# A helical minibinder against the hydrogenase chaperone HypC/HupF

This site asks a binder to cover a patch of nonpolar side chains while accommodating the histidine and acidic loops around it. Burying the nonpolar surface is generally favorable, but polar groups that lose their water need new partners. The target is a putative bacterial hydrogenase assembly chaperone of the HypC/HupF family, and the binder is an 89-residue helical miniprotein. Every structure and binding outcome here is predicted, and none has been measured.

Target sequence: MCVGLPAKVVRIQDGMALVDASGARREVSAELLSDIDTGDYVMVHAGVAIAKITEDNEDEEVPE

Starting binder: SPYHFSPQTLFVLKILALKLRRRILAKYPKDKVIRRRFNKLIRAVKRRASKAVIRRRFRRLAKVLKEPVKKDRKAGLMFKTLAHAVENN

In silico complex, binder last:
């Protein structure tokens, strides 16, 4: 429910992230997130990466 | 239901409201109005209130965020992204 199709970070440059969701790549703003790296999964809304997704909280609440 | 946000939208609203609240209150820790309006919005989102209730509380919050977000680019982006989710879904 929470995350059906996370976008995988392919690269990060200058506050932007190139992300891949099911083979489609797009650039999104990454300036709201810290500590993301290539290979991480992120939730995207309106062209902005808004949360880092981890396996521990994949199905559940947003971290405070 | 046309009167309620989807679970995915509610999740987005919760994330953005909590991130924005943390950032704004770090700079305005004693502002009771800002704190109260954030808390009312977040409570409505957590309780899965109607679109009308959530939008009304967002708009009241927005009135007191005009100056804080002007001074903070990241807060501005959080606010615009939250506004998009609230008003376009």
């Amino acid at each position: 429910m929470c995350v059906g199709l996370p976008a995988k970070v392919v690269r990060i440059q200058d506050g932007m992230a190139l992300v891949d969701a099911s083979g489609a790549r797009r650039e999104v703003s990454a300036e709201l997130l810290s500590d993301i790296d290539t290979g991480d999964y992120v939730m995207v809304h309106a062209g902005v990466a808004i949360a880092k997704i981890t396996e521990d909280n994949e199905d559940e609440e947003v971290p405070e | 239901s046309p009167y309620h946000f989807s679970p995915q939208t509610l999740f987005v609203l919760k994330i953005l409201a909590l991130k924005l609240r943390r950032r704004i209150l770090a700079k305005y820790p004693k502002d009771k109005v800002i704190r109260r309006r954030f808390n009312k919005l977040i409570r409505a989102v957590k309780r899965r209130a109607s679109k009308a209730v959530i939008r009304r509380r967002f708009r009241r919050l927005a009135k007191v965020l005009k100056e804080p977000v002007k001074k903070d680019r990241k807060a501005g982006l959080m606010f615009k992204t939250l506004a998009h989710a609230v008003e376009n879904n």

The binder meets the target with two helices. Helix 1 lays F11, V12, I15 and L16 across the target's strand residues M43, H45, I50 and A51. Helix 4 runs from the target's E31–L32 loop past V48 to H45 and A46. All mutations are in the binder, and each mutant is built on and compared with the current lead, initially the starting design.

## The two helices over the target's strands

Q8M with K19W, both in helix 1, is predicted to weaken binding greatly. In the lead, Q8 has no lasting partner, while K19 grazes the target's L32, L33 and I50. The mutant cannot be placed reliably on the target, so its new contacts are unknown. A rigid indole may not fit where a flexible lysine can bend toward solvent, though Q8M could also contribute.

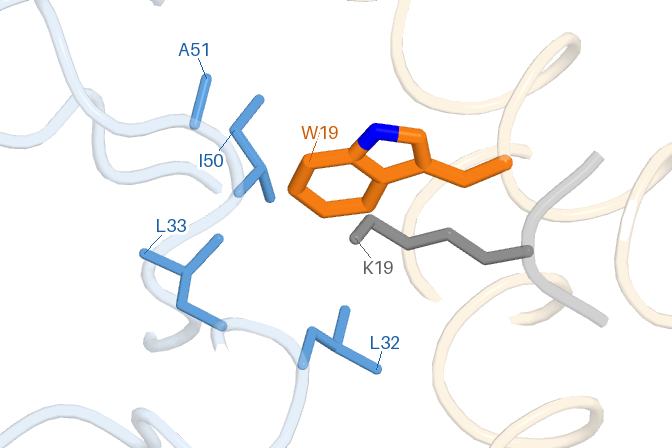
K19W is shown near target L32, L33, I50 and A51, with the old side chain in gray, the new one in orange and target residues in blue. In every panel, a dashed line is a polar contact in that particular model; the description keeps to bonds found in a majority of the models.

L16W, alone in helix 1, comes out far behind in the prediction. The leucine rests against target I50, and with tryptophan no dependable binding mode emerges. Binder V12 and I15 also crowd around that isoleucine, so there is probably too little room for a double ring.

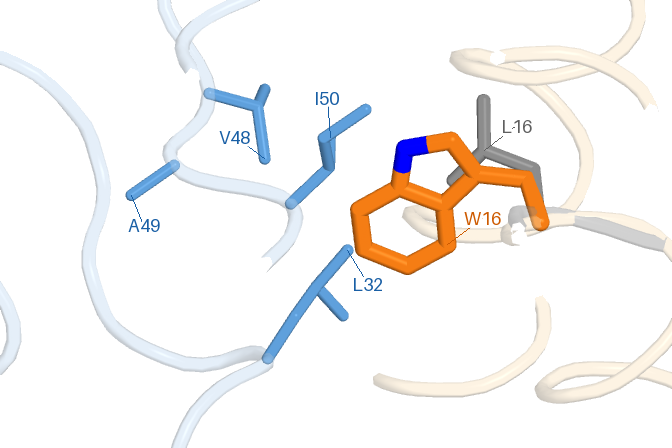
L16W is laid onto the lead's pose beside target L32, V48, A49 and I50.

Combining R22E in helix 1 with K74Y and L77V in helix 4 is expected to give a weaker binder. R22 makes no persistent contact and K74 only brushes target E31 and L32, but L77 nestles among target E31, L32 and V48. The mutant's placement is uncertain. Valine is shorter and less suited to a helix than leucine, and removing positive charges may also reduce attraction to this acidic target.

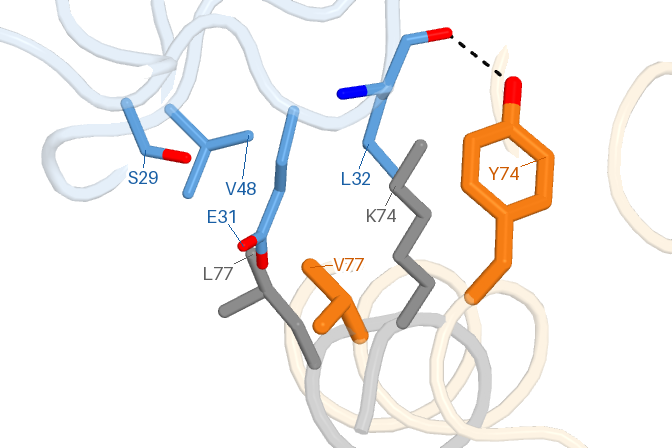
L77V and K74Y appear with target S29, E31, L32 and V48.

The mutant carrying I15L, K19F and R73H falls far behind in the prediction. The lead's I15 sits on target I50 and A51, K19 lies at the edge of the nonpolar patch, and R73 in helix 4 forms a salt bridge with target E31. Histidine, shorter and mostly neutral, is unlikely to keep that bridge. With no trustworthy model of the complex, its effect cannot be separated from the reshaping of helix 1.

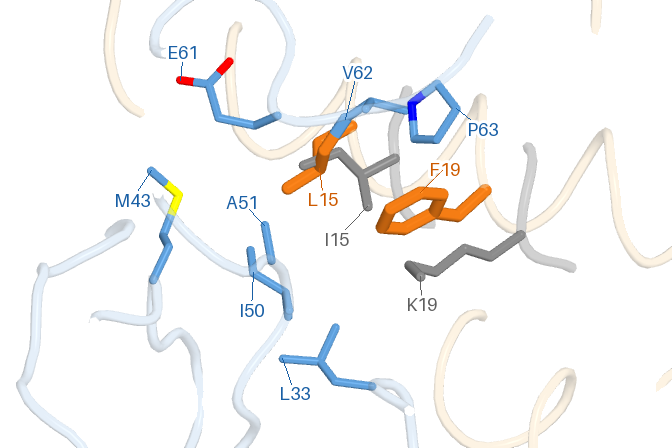
I15L and K19F are drawn with target residues including L33, M43, I50 and A51.

A85H, toward the end of helix 4, is predicted to weaken binding sharply. Alanine's methyl group lies directly against target H45, and the mutant finds no convincing position on the target. The helix probably approaches too closely here to admit an imidazole ring.

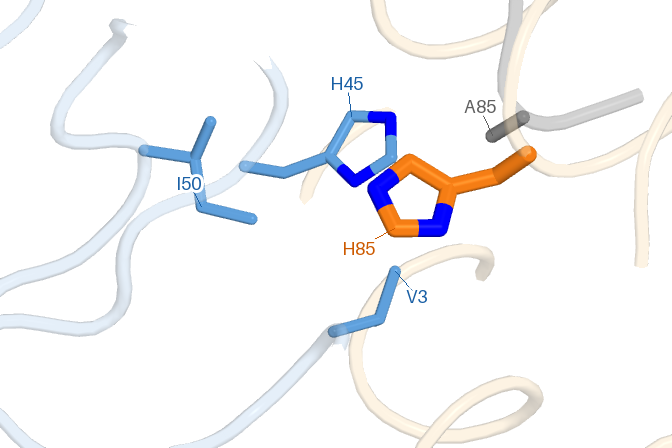
A85H is shown beside target V3, H45 and I50.

L18H in helix 1 with L77Q in helix 4 is expected to make a much weaker binder. L18 has no regular target partner, whereas L77 covers target L32 and V48 alongside E31. The new arrangement is unresolved, but burying an amide against those nonpolar residues would plausibly be costly. Both mutants that replace L77 fare worse, although neither isolates it.

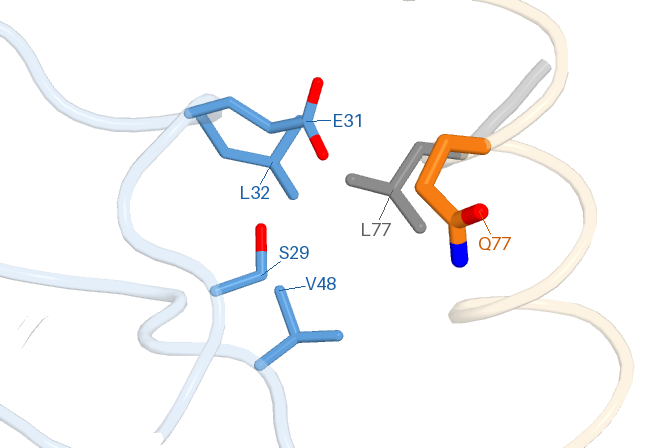
L77Q is overlaid on the lead's pose with target S29, E31, L32 and V48.

## The target's N-terminus and the adjoining nonpolar patch

Q8E, early in helix 1, comes out about level in the prediction and is not kept. Glutamine has no stable contact, and glutamate only skims target G4. In this pose the position seems exposed enough to take a negative charge without consequence.

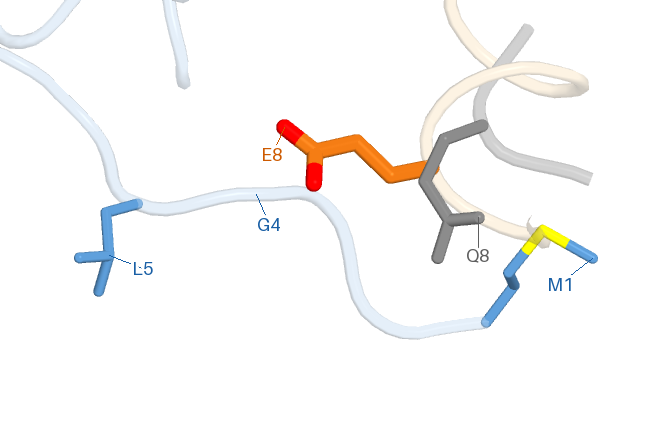
Q8E appears near target M1, G4 and L5.

F11G, I15L and K19V together are predicted to weaken binding severely. These helix 1 positions supply the contact with target M43, the packing on target I50 and A51, and a glancing approach to target L32 and L33, respectively. No reliable complex results. Glycine removes a side chain and tends to destabilize helices, so it is a reasonable suspect, but I15L has now appeared in two large losses as well.

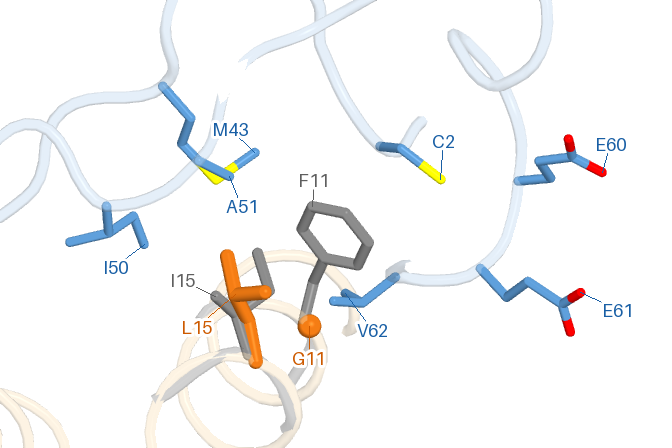
I15L and F11G are laid onto the lead's pose near target residues including M43, I50 and A51.

P7L with T81S comes out far behind in the prediction. P7, at the start of helix 1, leans on target M1, while T81 in helix 4 lightly meets target H45, V48 and I50. The mutant's docking is uncertain, and those modest contacts do not readily explain so large a loss. Threonine's methyl group may fill useful space, or leucine may disturb the start of the helix.

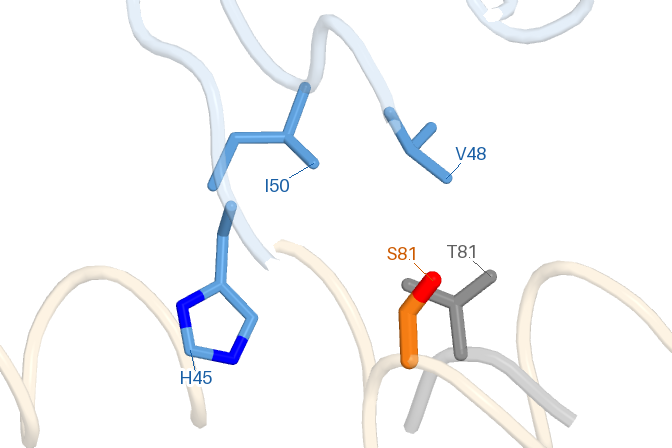
T81S is shown with target H45, V48 and I50.

With V12Y, K19Y and K74N, the design is expected to be a far weaker binder. V12 in helix 1 fits against target H45 and I50, whereas the two lysines make only marginal contacts around target L32. The prediction settles on no clear pose. Crowding by tyrosine at the central valine position is a likely cause, though the other mutations may add to it.

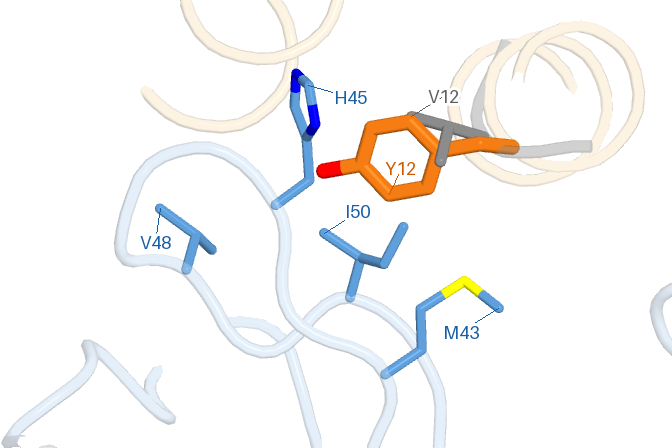
V12Y is superimposed on the lead's pose with target M43, H45, V48 and I50.

M78I in helix 4 leaves predicted binding essentially unchanged, and the lead keeps its methionine. Both side chains rest on target L32. This contact appears to accept either a flexible or a branched nonpolar residue of similar size.

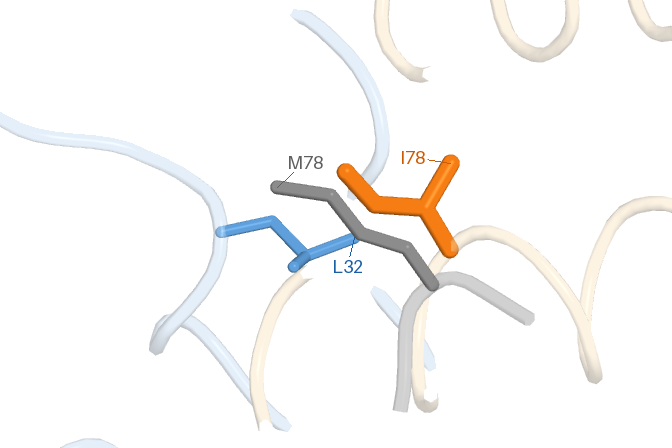
M78I is drawn next to target L32.

Q8R, V12F and R22M, all in helix 1, are predicted to weaken binding greatly. Of the original residues, only V12 consistently touches the target, at H45 and I50, and the mutant cannot be positioned with confidence. A second large loss involving an aromatic residue at 12 supports the idea of limited space, although other mutations again accompany it.

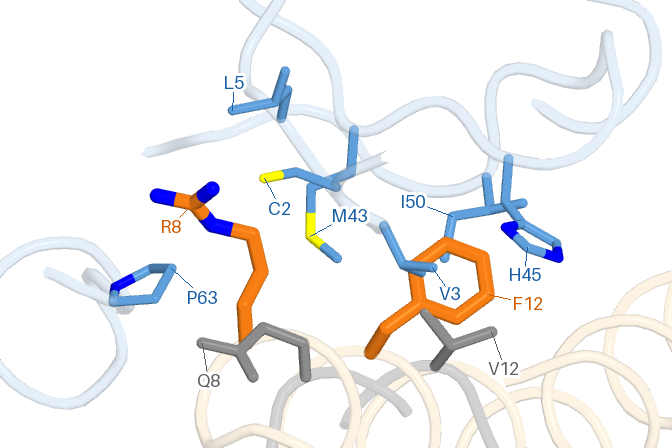
V12F and Q8R appear with target residues including V3, L5, M43, H45 and I50.

## Around target H45, M43 and the acidic tail

P7K with H84D comes out ahead in the prediction and becomes the current lead. Position 7 gives up its contact with target M1, and the lysine finds no fixed partner. In helix 4, aspartate keeps both the hydrogen bond to target H45 and the packing against target A46. The binder also shifts, so that its Q8 hydrogen-bonds to the backbone of target G4 and its V12 reaches target V3.

A carboxylate may be a better partner for the target's histidine than another histidine is, and losing proline may let helix 1 settle differently. Neither mutation is tested alone, so the gain belongs to the pair.

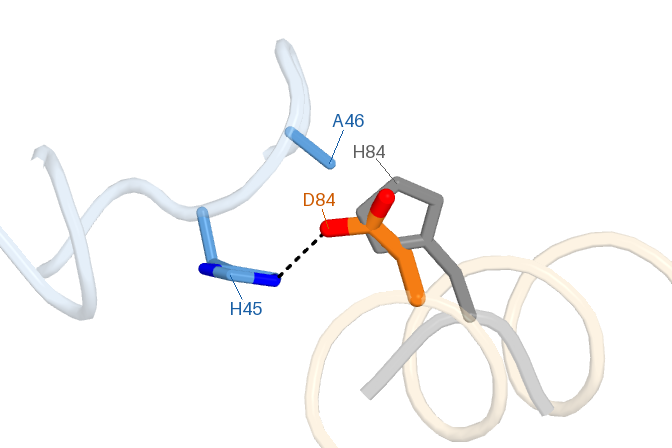
H84D is shown beside target H45 and A46.

F11K in helix 1 is predicted to strengthen binding relative to that lead, and it is carried forward. Lysine lies against target M43 as phenylalanine did, and binder I15 now reaches M43 too. Lysine's methylene chain can provide nonpolar packing while its charged tip stays exposed. That combination probably suits a position between the target's nonpolar patch and its acidic C-terminal tail, although no salt bridge is seen for K11.

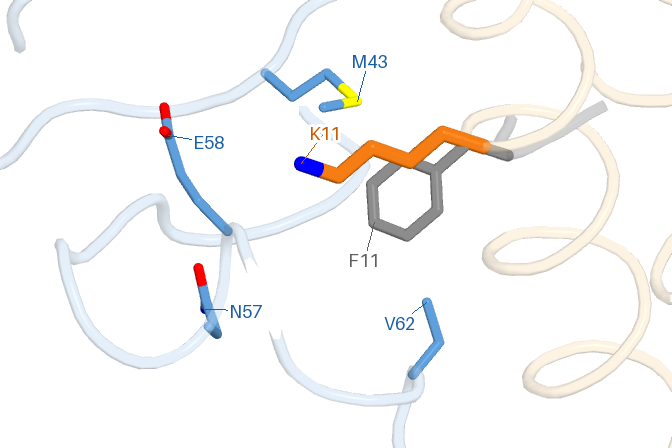
F11K appears with target M43, N57, E58 and V62.

## The binder's chain ends and target V3

Q8N, I15Y and N89W together come out far behind in the prediction. In the current lead, Q8 bonds to the backbone of target G4, I15 is surrounded by target M43, I50, A51 and V62, and the terminal N89 touches target V3. The mutant has no well-defined bound position. Each change could hurt: asparagine may be too short for the hydrogen bond, tyrosine too large for the pocket, and tryptophan awkward beside target V3.

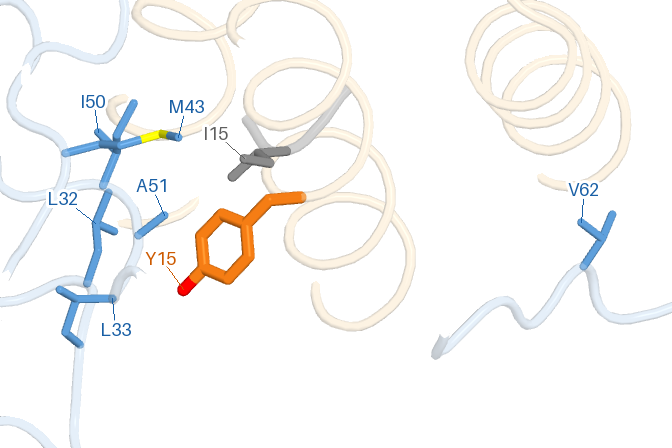
I15Y is drawn among target L32, L33, M43, I50, A51 and V62.

N88I, in the binder's C-terminal loop, is expected to give a weaker binder and is not kept. Asparagine has no consistent contact, whereas isoleucine settles against target V3, and binder T9 loses its own contact with that valine. The new nonpolar contact thus seems to replace an existing one, though the exchange alone does not explain the loss.

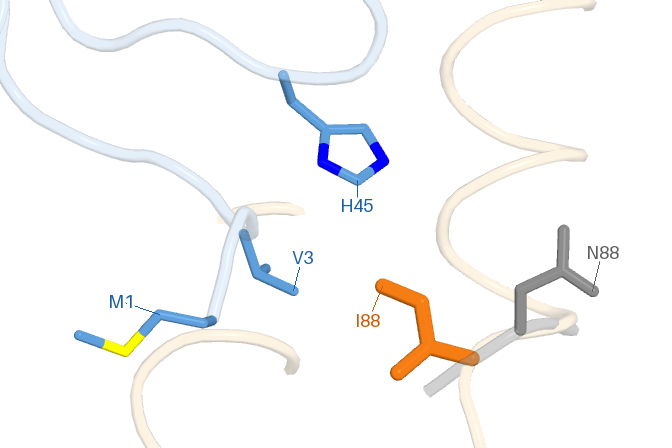
N88I is shown near target M1, V3 and H45.

T9A and L13Q in helix 1, together with K70A in helix 3, are predicted to strengthen binding, and this mutant becomes the lead. Alanine only grazes target V3, where threonine packed against it, and positions 13 and 70 have no sustained target contact before or after. The contacts do not account for the gain. Alanine's preference for helices, or a polar residue replacing a possibly exposed leucine, could help the binder's own fold.

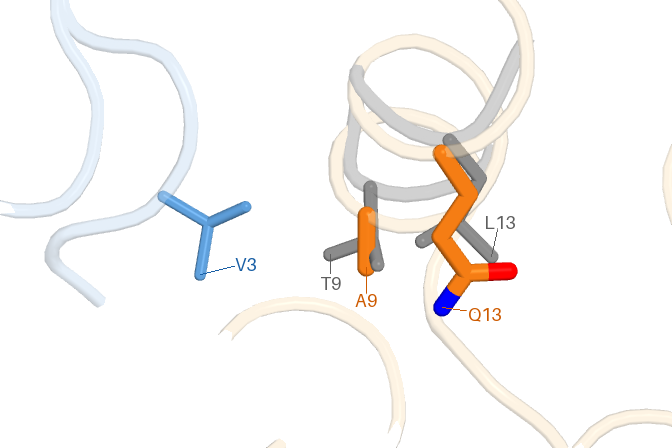
T9A and L13Q appear with target V3.

## The whole interface

The best design carries P7K, T9A, F11K, L13Q, K70A and H84D. It comes out far ahead of the start in the prediction, and its interface is modelled with confidence.

Final binder: SPYHFSKQALKVQKILALKLRRRILAKYPKDKVIRRRFNKLIRAVKRRASKAVIRRRFRRLAKVLKEPVAKDRKAGLMFKTLADAVENN

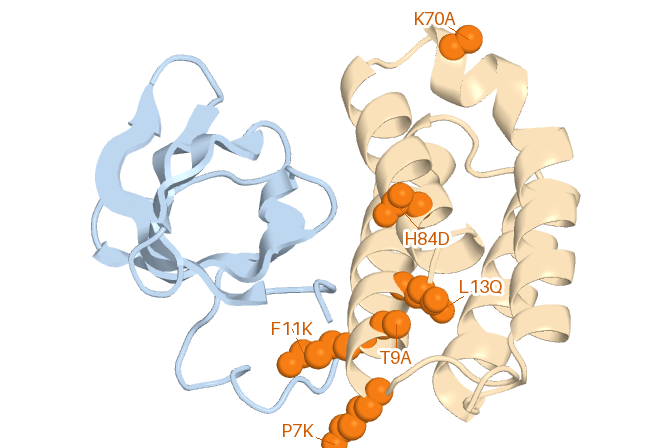
The final complex is shown with the target in pale blue, the binder in pale orange and side chains that differ from the start as orange spheres.

The predictions favor a core of small and medium aliphatic side chains over the target's strands. On helix 1, V12, I15 and L16 surround target I50. On helix 4, L77 covers target L32 and V48, T81 meets target H45 and V48, and A85 sits close against target H45. Binder position 78 takes methionine or isoleucine about equally well.

Around that core, the favored design is polar. Binder D84, introduced together with K7, hydrogen-bonds to target H45, while binder Q8 bonds to the backbone of target G4 and binder R73 pairs with target E31. Binder lysines line the acidic tail: K11 lies against target M43 and E60, K14 touches target V62, and K46 in helix 2 forms a salt bridge with target E64. Of these lysines, only K11 is tested directly.

The clearest thing to avoid is extra bulk at binder positions 16 and 85. Evidence from combined mutations also argues, less firmly, against aromatic residues at 12, 15 and 19, and against a shorter or polar residue at 77. Overall, the predictions favor compact nonpolar packing in the middle, a hydrogen-bond partner for the target's histidine, and long, positively charged side chains toward its acidic edges.